Designing a minibinder against a YtkA-like domain

The surface we are looking at is made mostly of loops, with a few strand residues alongside, and it is rich in methionine. Among its nonpolar side chains lie stretches of backbone available for hydrogen bonding. It belongs to our target, a YtkA-like domain-containing protein from Herpetosiphon, and it is covered by a helical minibinder of 86 residues.

Here is the target sequence: MLRYTQLILLSLILVSLLGCSRTPSDDPRLNISLEQTPSTMAVQTIVLSISDGATPLENAKVQIEATMTHAGMPSQIVQLEPLGAGKYQANIDFSMLGEWVLIVNVTESNGAVMQRTLPAFNIQ

And here is the starting binder: SLLEEYEELEEELEDRIEDHQERMQEPFAKSVAYILERARRAGSPAAFRAARAEIADAAEFIQDNFEEVVEQYEDEFEARVEALLQ

Predicted structure:
């Protein structure tokens, strides 16, 4: 009785730890830079440069969630196409004036995942 | 003729406003759907009252944004007319 109770409790703890680790967090190892900050209300080409130290990060799956900072606004989720040399590109429609943010999700070929929110910017 | 060029600028202004108004319909519909789905999951009268307030706020924000865009298009139109008449 007590041995089964201890095993069940230990299993619940392990499941809890696995659940916590499934939430993507920032990975400061990666350098992410936006080549040009968008500023105009138009469909604009976004290019990210991603590196591990000085080494370009190749063959990653890169996704951007673009949204306005105003509550209740929907997100635009796009997959970026690799350009080589750690660069990734997509087109994003900045259809509304005001403050926007890009949330970058990176999945490396080994399965590592991370998320980083880039500095907010204004569309005018 | 100057009249024809002026009328082309007016038509372009009207087309840009109409096109942008059409582009705003989807974001607004998505905002409302998102807010209502969240309230539906919670299922309480309080959640629906909060959703009503949030929809009104989103509608006001989208409307104010659209009005600002129209002002930009009107200002551009006026500048192009001024250039035309010089």
């Amino acid at each position: 009785m007590l041995r089964y109770t201890q095993l069940i409790l230990l299993s619940l703890i392990l499941v809890s730890l696995l659940g916590c680790s499934r939430t993507p967090s920032d990975d400061p190892r990666l350098n992410i830079s936006l080549e040009q900050t968008p500023s105009t209300m138009a469909v604009q080409t976004i290019v990210l440069s991603i590196s591990d130290g000085a080494t370009p990060l190749e063959n990653a799956k890169v996704q951007i969630e673009a949204t306005m900072t105003h509550a209740g606004m929907p997100s635009q989720i796009v997959q970026l196409e690799p350009l080589g040399a750690g660069k990734y590109q997509a087109n994003i429609d900045f259809s509304m004036l005001g403050e926007w943010v890009l949330i970058v999700n990176v999945t490396e070929s080994n399965g590592a995942v991370m998320q980083r929110t880039l500095p907010a910017f204004n569309i005018q | 003729s100057l009249l024809e060029e002026y009328e082309e600028l007016e038509e372009e202004l009207e087309d840009r406003i109409e096109d942008h108004q059409e582009r705003m319909q989807e974001p607004f519909a998505k905002s409302v759907a998102y807010i209502l789905e969240r309230a539906r999951r919670a299922g309480s009268p309080a959640a629906f009252r909060a959703a009503r307030a949030e929809i009104a706020d989103a509608a006001e924000f989208i409307q104010d944004n659209f009005e600002e865009v129209v002002e930009q298009y009107e200002d551009e139109f006026e500048a192009r007319v001024e250039a035309l008449l010089q």

Every structure and every change in binding here is a computational prediction, not an experimental observation.

Two binder helices face the target. On the first, His20 rests against the target's Met41, Met24 against its Met96 and Lys30 against its Pro74. The binder's Arg23 forms a salt bridge with target Asp93, and its Ser31 hydrogen-bonds to the backbone of target Gly72. On the second helix, Phe61 and Ile62 meet the target's Met73 and Met96, while Asn65, Glu68, Val69 and Tyr73 run along its Leu97 and Met41. Each step applies a few substitutions to the current lead, the best design so far.

1. We begin with A33E and I62M, which together are expected to enhance affinity. Binder position 33, on the first helix, has no stable contact before or after. At 62, flexible methionine touches the same target residues as branched isoleucine, Met73 and Met96, while the binder's Phe61 loses contact with Met96. These contacts do not explain the gain. Both substitutions are carried forward.

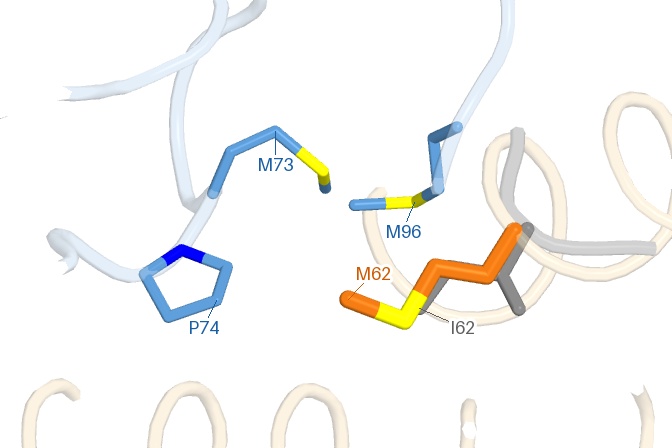
I62M beside target Met73, Pro74 and Met96, with the old side chain in gray, the new one in orange and target residues in blue. Throughout, dashed lines are the polar contacts of just the one model drawn; the discussion ignores those that don't recur across predictions.

2. Next come P27W, M62I and E68A, and predicted affinity increases. The binder's Pro27 only grazes target Pro74, whereas tryptophan lies against the target's Met68, Met73, Pro74, Met96 and Trp100 and hydrogen-bonds to its Ser95. The binder's Tyr34, Ile35 and Glu54 also gain contact with target Gly72, though its His20 loses a backbone hydrogen bond to target Ser95. The restored Ile62 touches target Met73, and Ala68 largely lets go of target Leu97. A broad ring on a nonpolar patch, replacing a proline that suits helices poorly, is the likeliest explanation, but it is not tested alone. This becomes the current lead.

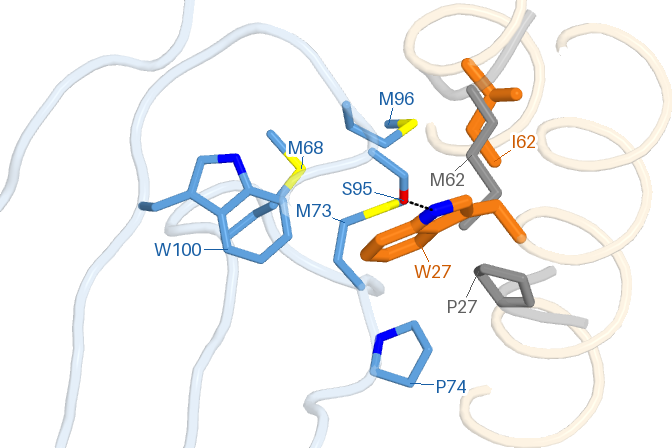
P27W and M62I with target Met68, Met73, Pro74, Ser95, Met96 and Trp100.

3. With K30G and F61L, predicted affinity is about unchanged. Binder position 30 only brushes target Pro74 either way. Leucine at 61 keeps the target's His70, Met73 and Met96 but misses its Met68, and some nearby contacts disappear, including the hydrogen bond from binder Asp57 to target His70. A smaller hydrophobic residue seems tolerable here, but the current lead stays.

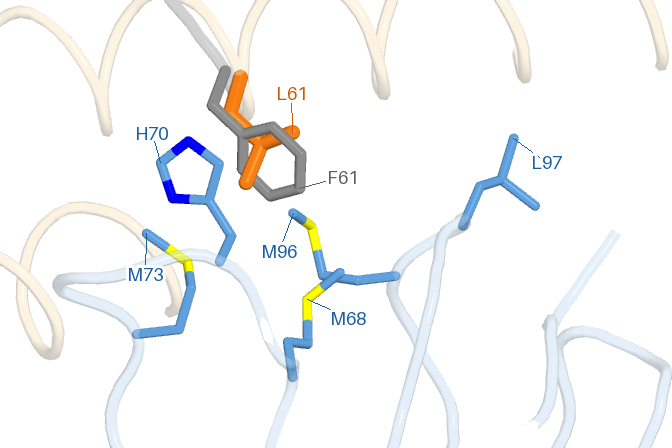
F61L among target Met68, His70, Met73 and Met96.

4. The combination of Y34F, N65L and A68I comes out far behind in the prediction. The model finds no reliable placement for it, so we can reason only from the old contacts. The binder's Tyr34 lies on target Gly72 and Pro74, and its Ala68 hardly reaches target Leu97. Its Asn65 both touches Leu97 and hydrogen-bonds to that residue's backbone. A leucine side chain cannot make this bond, which may be part of the cost.

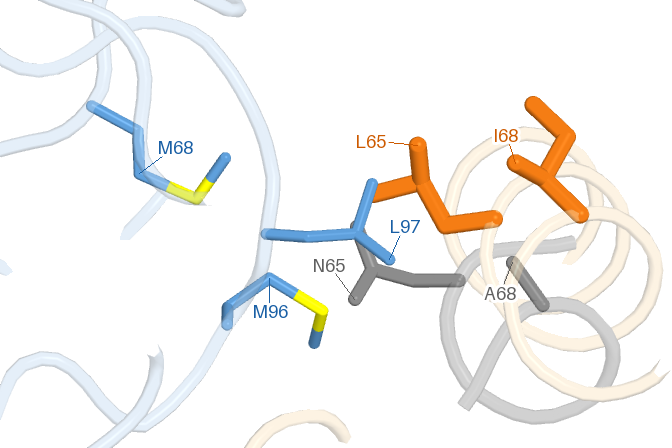
N65L and A68I near target Met68, Met96 and Leu97.

5. F61Q with Y73I is expected to reduce affinity sharply, and the bound arrangement becomes uncertain. In the current lead, Phe61 sits among the target's Met68, His70, Met73 and Met96, and Tyr73 covers its Met41. Aromatic rings pair well with methionine, so either a polar amide at 61 or a shorter side chain at 73 could be responsible.

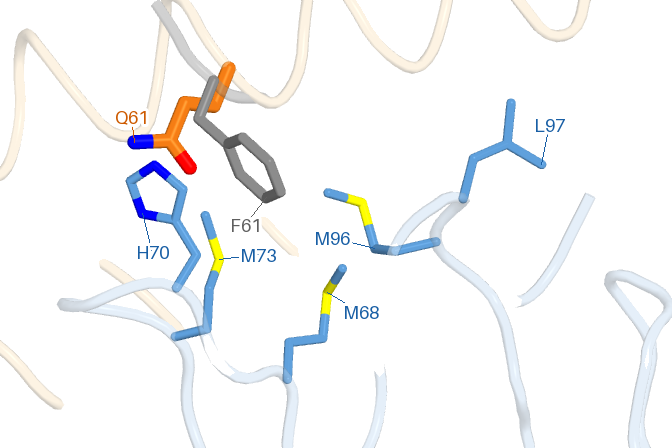
F61Q with target Met68, His70, Met73 and Met96.

6. K30Y and N65L make a design much less likely to bind, by the model, with no trustworthy complex to inspect. The binder's Lys30 has little contact with target Pro74 to lose, although tyrosine adds bulk there. Since N65L also appears in step 4, suspicion falls on losing the hydrogen bond to target Leu97.

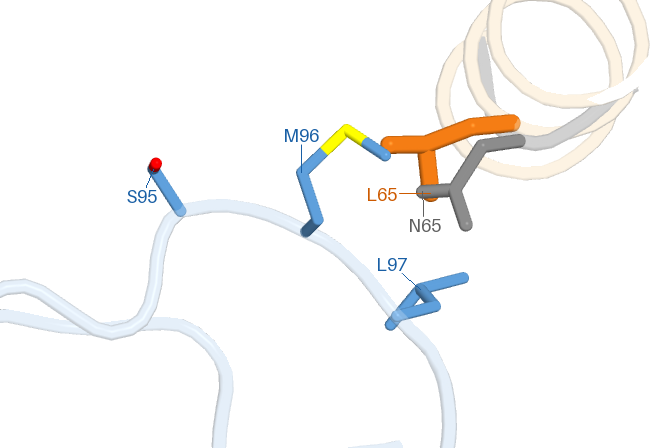
N65L, overlaid on the earlier design's pose, beside target Ser95, Met96 and Leu97.

7. Now take D57H, F61Y and N65M: predicted affinity decreases steeply. The new contacts cannot be read with confidence. The substitutions replace binder Asp57, which hydrogen-bonds to target His70, add a hydroxyl to the ring facing the target's methionines, and remove the amide that bonds to its Leu97. Any of these could contribute.

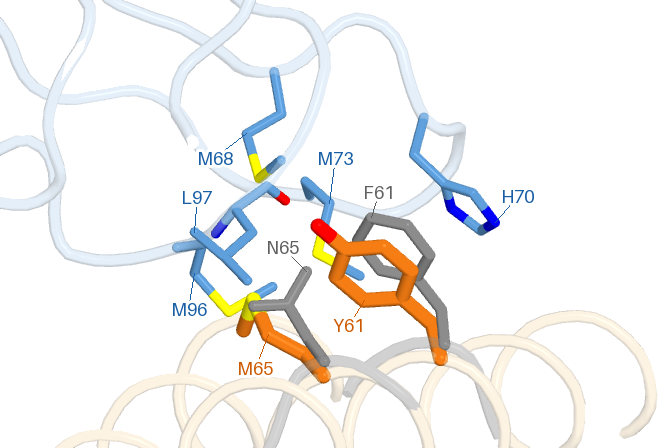
F61Y and N65M, overlaid on the earlier design's pose, with target His70, Met73, Met96 and Leu97.

8. A53L, V69A and Y73F come out ahead in the prediction. Binder position 53 makes no lasting target contact, before or after. Alanine at 69 keeps target Met41 but gives up Leu97, and phenylalanine at 73 stays on Met41 without the hydroxyl. Binder Trp27 also loses target Met68. The contacts offer no clear reason for the gain, though alanine does favor a helix more than valine. All three substitutions enter the current lead.

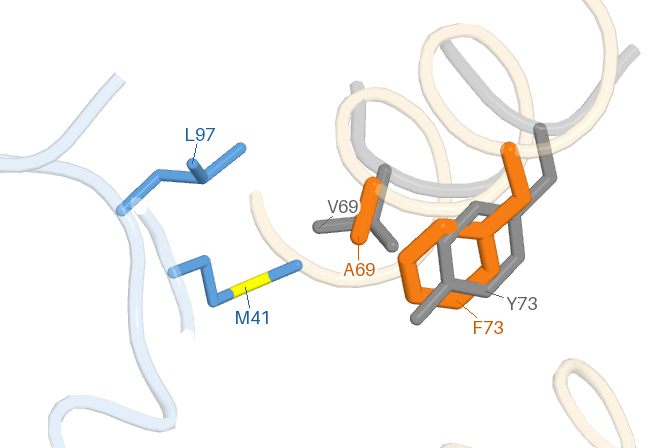
V69A and Y73F beside target Met41 and Leu97.

9. With R23S, N65D and Q72R, predicted affinity decreases greatly. Binder position 23 remains marginal, Asp65 retains asparagine's contacts with target Met96 and Leu97, and Arg72 gains a hydrogen bond to the backbone of target Gln124. Elsewhere, binder Ser31 loses its bond to target Gly72. That loss, or the cost of placing a charge against nonpolar side chains at 65, may outweigh the new contact.

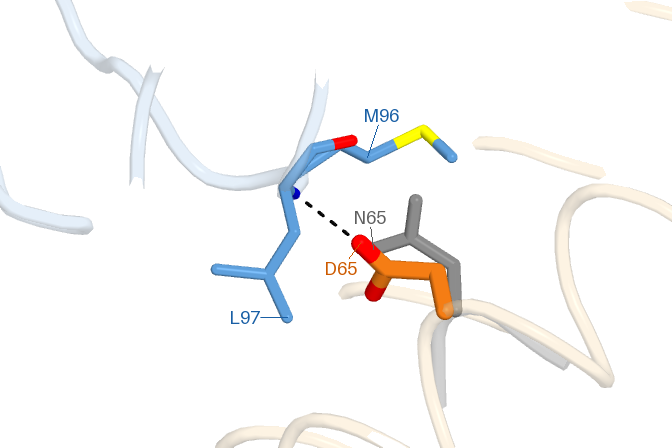
N65D next to target Met96 and Leu97.

10. R23L, F61E and A68M are expected to reduce affinity substantially, and no dependable pose emerges. Binder positions 23 and 68 scarcely touch the target in the current lead. The natural suspect is therefore glutamate at 61, which would have to shed water to sit among the target's methionines.

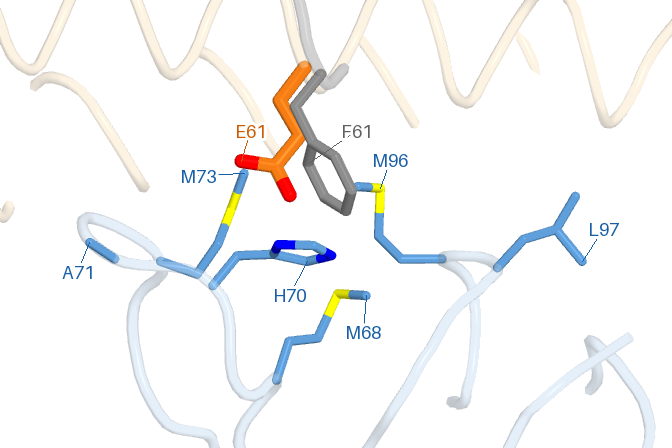
F61E amid target Met68, His70, Met73 and Met96.

11. A design carrying R23Q, F61Q and F73L is far less likely to bind, by the model. Its position on the target is unresolved. As in step 5, binder position 61 turns polar while the ring over target Met41 is removed, so we still cannot separate those effects.

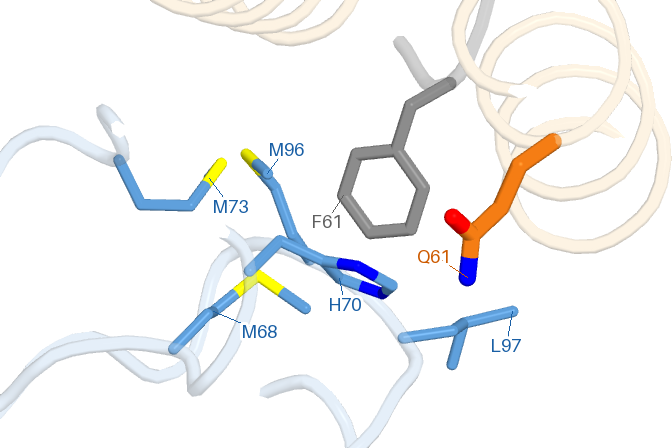
F61Q facing target Met68, His70, Met73 and Met96.

12. H20L and W27F come out behind in the prediction. Leucine at 20 still touches target Met41, although binder Phe73 no longer does. Phenylalanine at 27 keeps the target's Met73, Pro74 and Met96 and picks up its Met68, but loses both Trp100 and the hydrogen bond to Ser95. This suggests that tryptophan's larger ring and its NH group are useful, with the caveat that position 20 changes too.

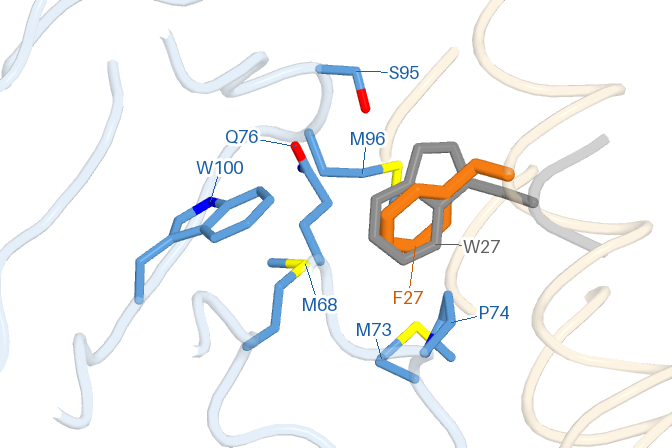
W27F with target Met68, Met73, Pro74, Ser95, Met96 and Trp100.

13. When we combine E54I, F61L and A68R, predicted affinity decreases by a wide margin. Isoleucine at 54 loses glutamate's hydrogen bond to the backbone of target Gly72 and barely reaches that residue. Binder Leu61 misses target Met68, and binder Ile62 comes off target Met73. Arginine at 68 gains contact with target Leu97, without rescuing the design. Since F61L appears tolerable in step 3, the change at 54 is a plausible cause.

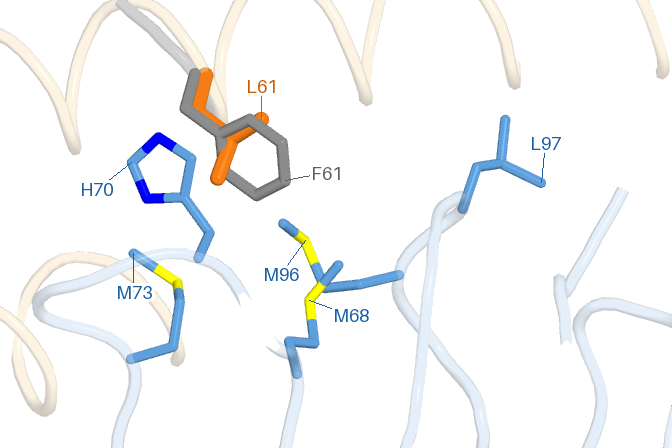
F61L beside target Met68, His70, Met73 and Met96.

14. E54K with F61L is expected to reduce affinity. Lysine reverses the charge at binder position 54 and has no persistent target contact, so the bond to target Gly72 is again missing. Leucine at 61 behaves as before, while the binder's Trp27 and Ile62 lose target Met73, with Ile62 shifting to target Met96. This again points toward Glu54, although leucine may share the blame.

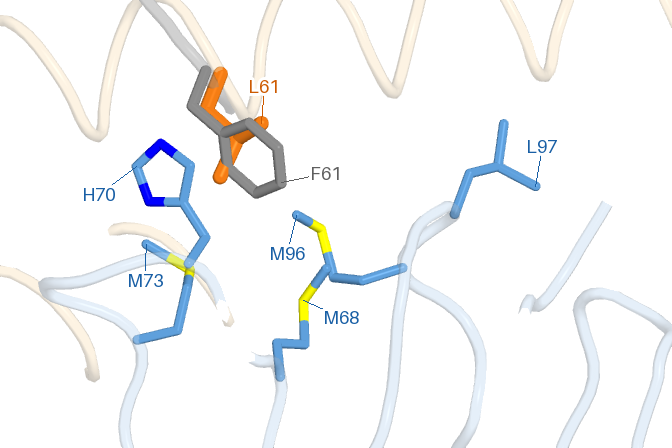
F61L and the surrounding target residues Met68, His70, Met73, Met96 and Leu97.

15. R49E, I62F and F73Y leave the design far behind in the prediction. Binder position 49 stays out of steady contact, and 73 keeps target Met41. Phenylalanine at 62 touches target Met96 as well as Met73, but binder Trp27 trades the target's Met73 and Trp100 for its Gln76, and binder Tyr34 loses target Pro74. The larger ring may crowd a patch that the tryptophan already fills.

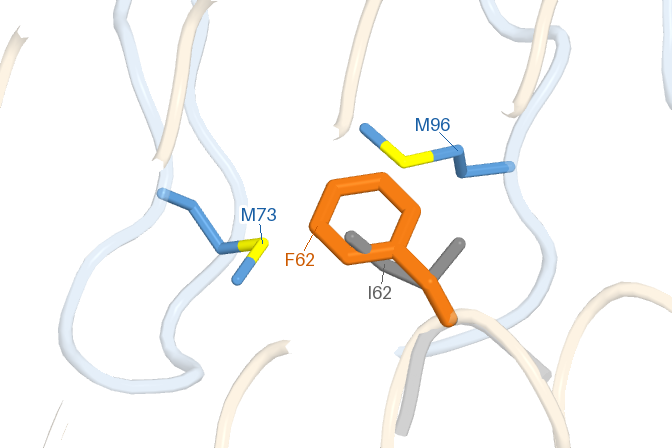
I62F against target Met73 and Met96.

16. With Y34L, D57Y and N65S, the binder is less likely to bind, by the model. Leucine at 34 keeps target Gly72 but loses Met73 and Pro74, and position 57 still only skims target His70. Serine at 65 preserves the hydrogen bond to target Leu97 without packing against it. Thinner coverage of the loops may explain the decline, and the surviving bond may help limit it.

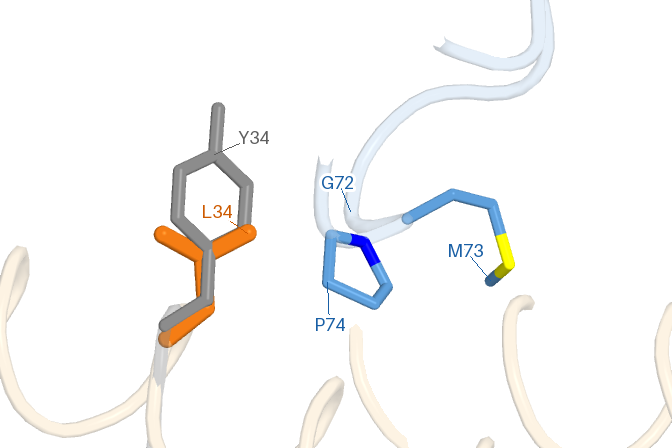
Y34L over target Gly72, Met73 and Pro74.

17. For S31N, D57E and A69V, predicted affinity decreases sharply, and the model cannot settle on a complex. Binder Asp57 hardly touches target His70, and valine at 69 is present in earlier leads. That draws attention to binder Ser31, whose hydrogen bond to the backbone of target Gly72 may leave little room for a longer side chain.

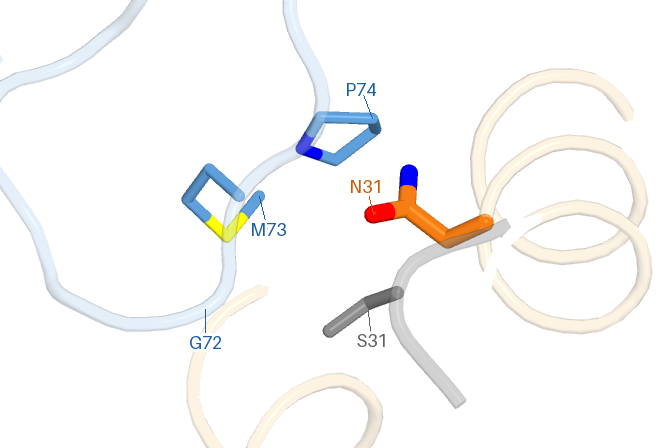
S31N near target Gly72, Met73 and Pro74.

18. H20E and N65F are expected to reduce affinity greatly, again without a credible pose. Glutamate puts a charge where binder His20 meets target Met41. Phenylalanine adds bulk at 65 and cannot supply the side-chain hydrogen bond to target Leu97, consistent with the other nonpolar replacements there.

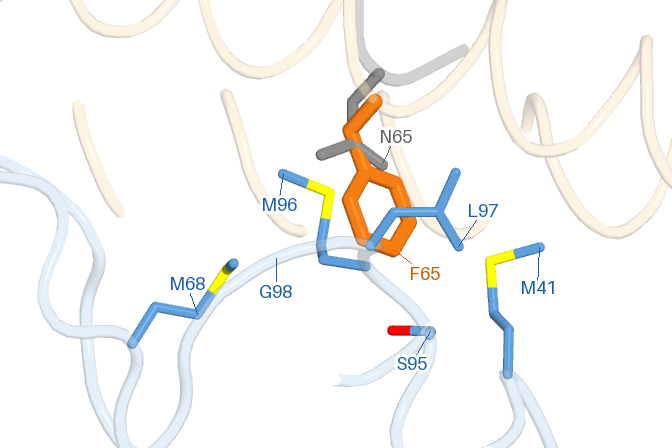
N65F, overlaid on the earlier design's pose, with target Met41, Met96 and Leu97.

The best design overall is the one from step 8, which comes out far ahead of the start in the prediction and has a confidently modelled interface. It carries P27W, A33E, A53L, E68A, V69A and Y73F.

Its sequence is: SLLEEYEELEEELEDRIEDHQERMQEWFAKSVEYILERARRAGSPAAFRAARLEIADAAEFIQDNFEAAVEQFEDEFEARVEALLQ

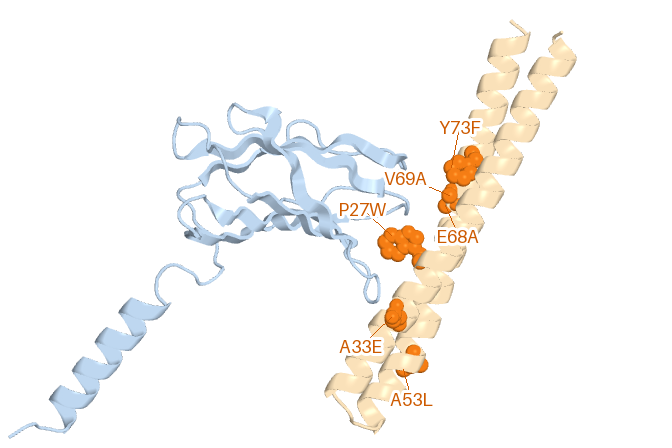
The whole final complex, with the target in pale blue, the binder in pale orange and side chains that differ from the start as orange spheres.

So what does this target want? Because the substitutions always come in groups, the preferences at single positions are inferences. The predictions favor a hydrophobic center over the target's Met73 and Met96: tryptophan at binder position 27, phenylalanine at 61 and a moderately sized isoleucine or methionine at 62, supported by Met24. To one side, the binder's His20, Ala69 and Phe73 cover target Met41. To the other, its Tyr34 and Ile35 cover the loop around target Gly72.

The predictions also favor polar side chains that reach the target's backbone: binder Ser31 and Glu54 for Gly72, and a small, neutral Asn65 for Leu97. They disfavor designs with a polar or charged group at 61, a nonpolar or acidic residue at 65, extra bulk at 31, a ring at 62, smaller side chains at 27 or 34, or the loss of glutamate at 54.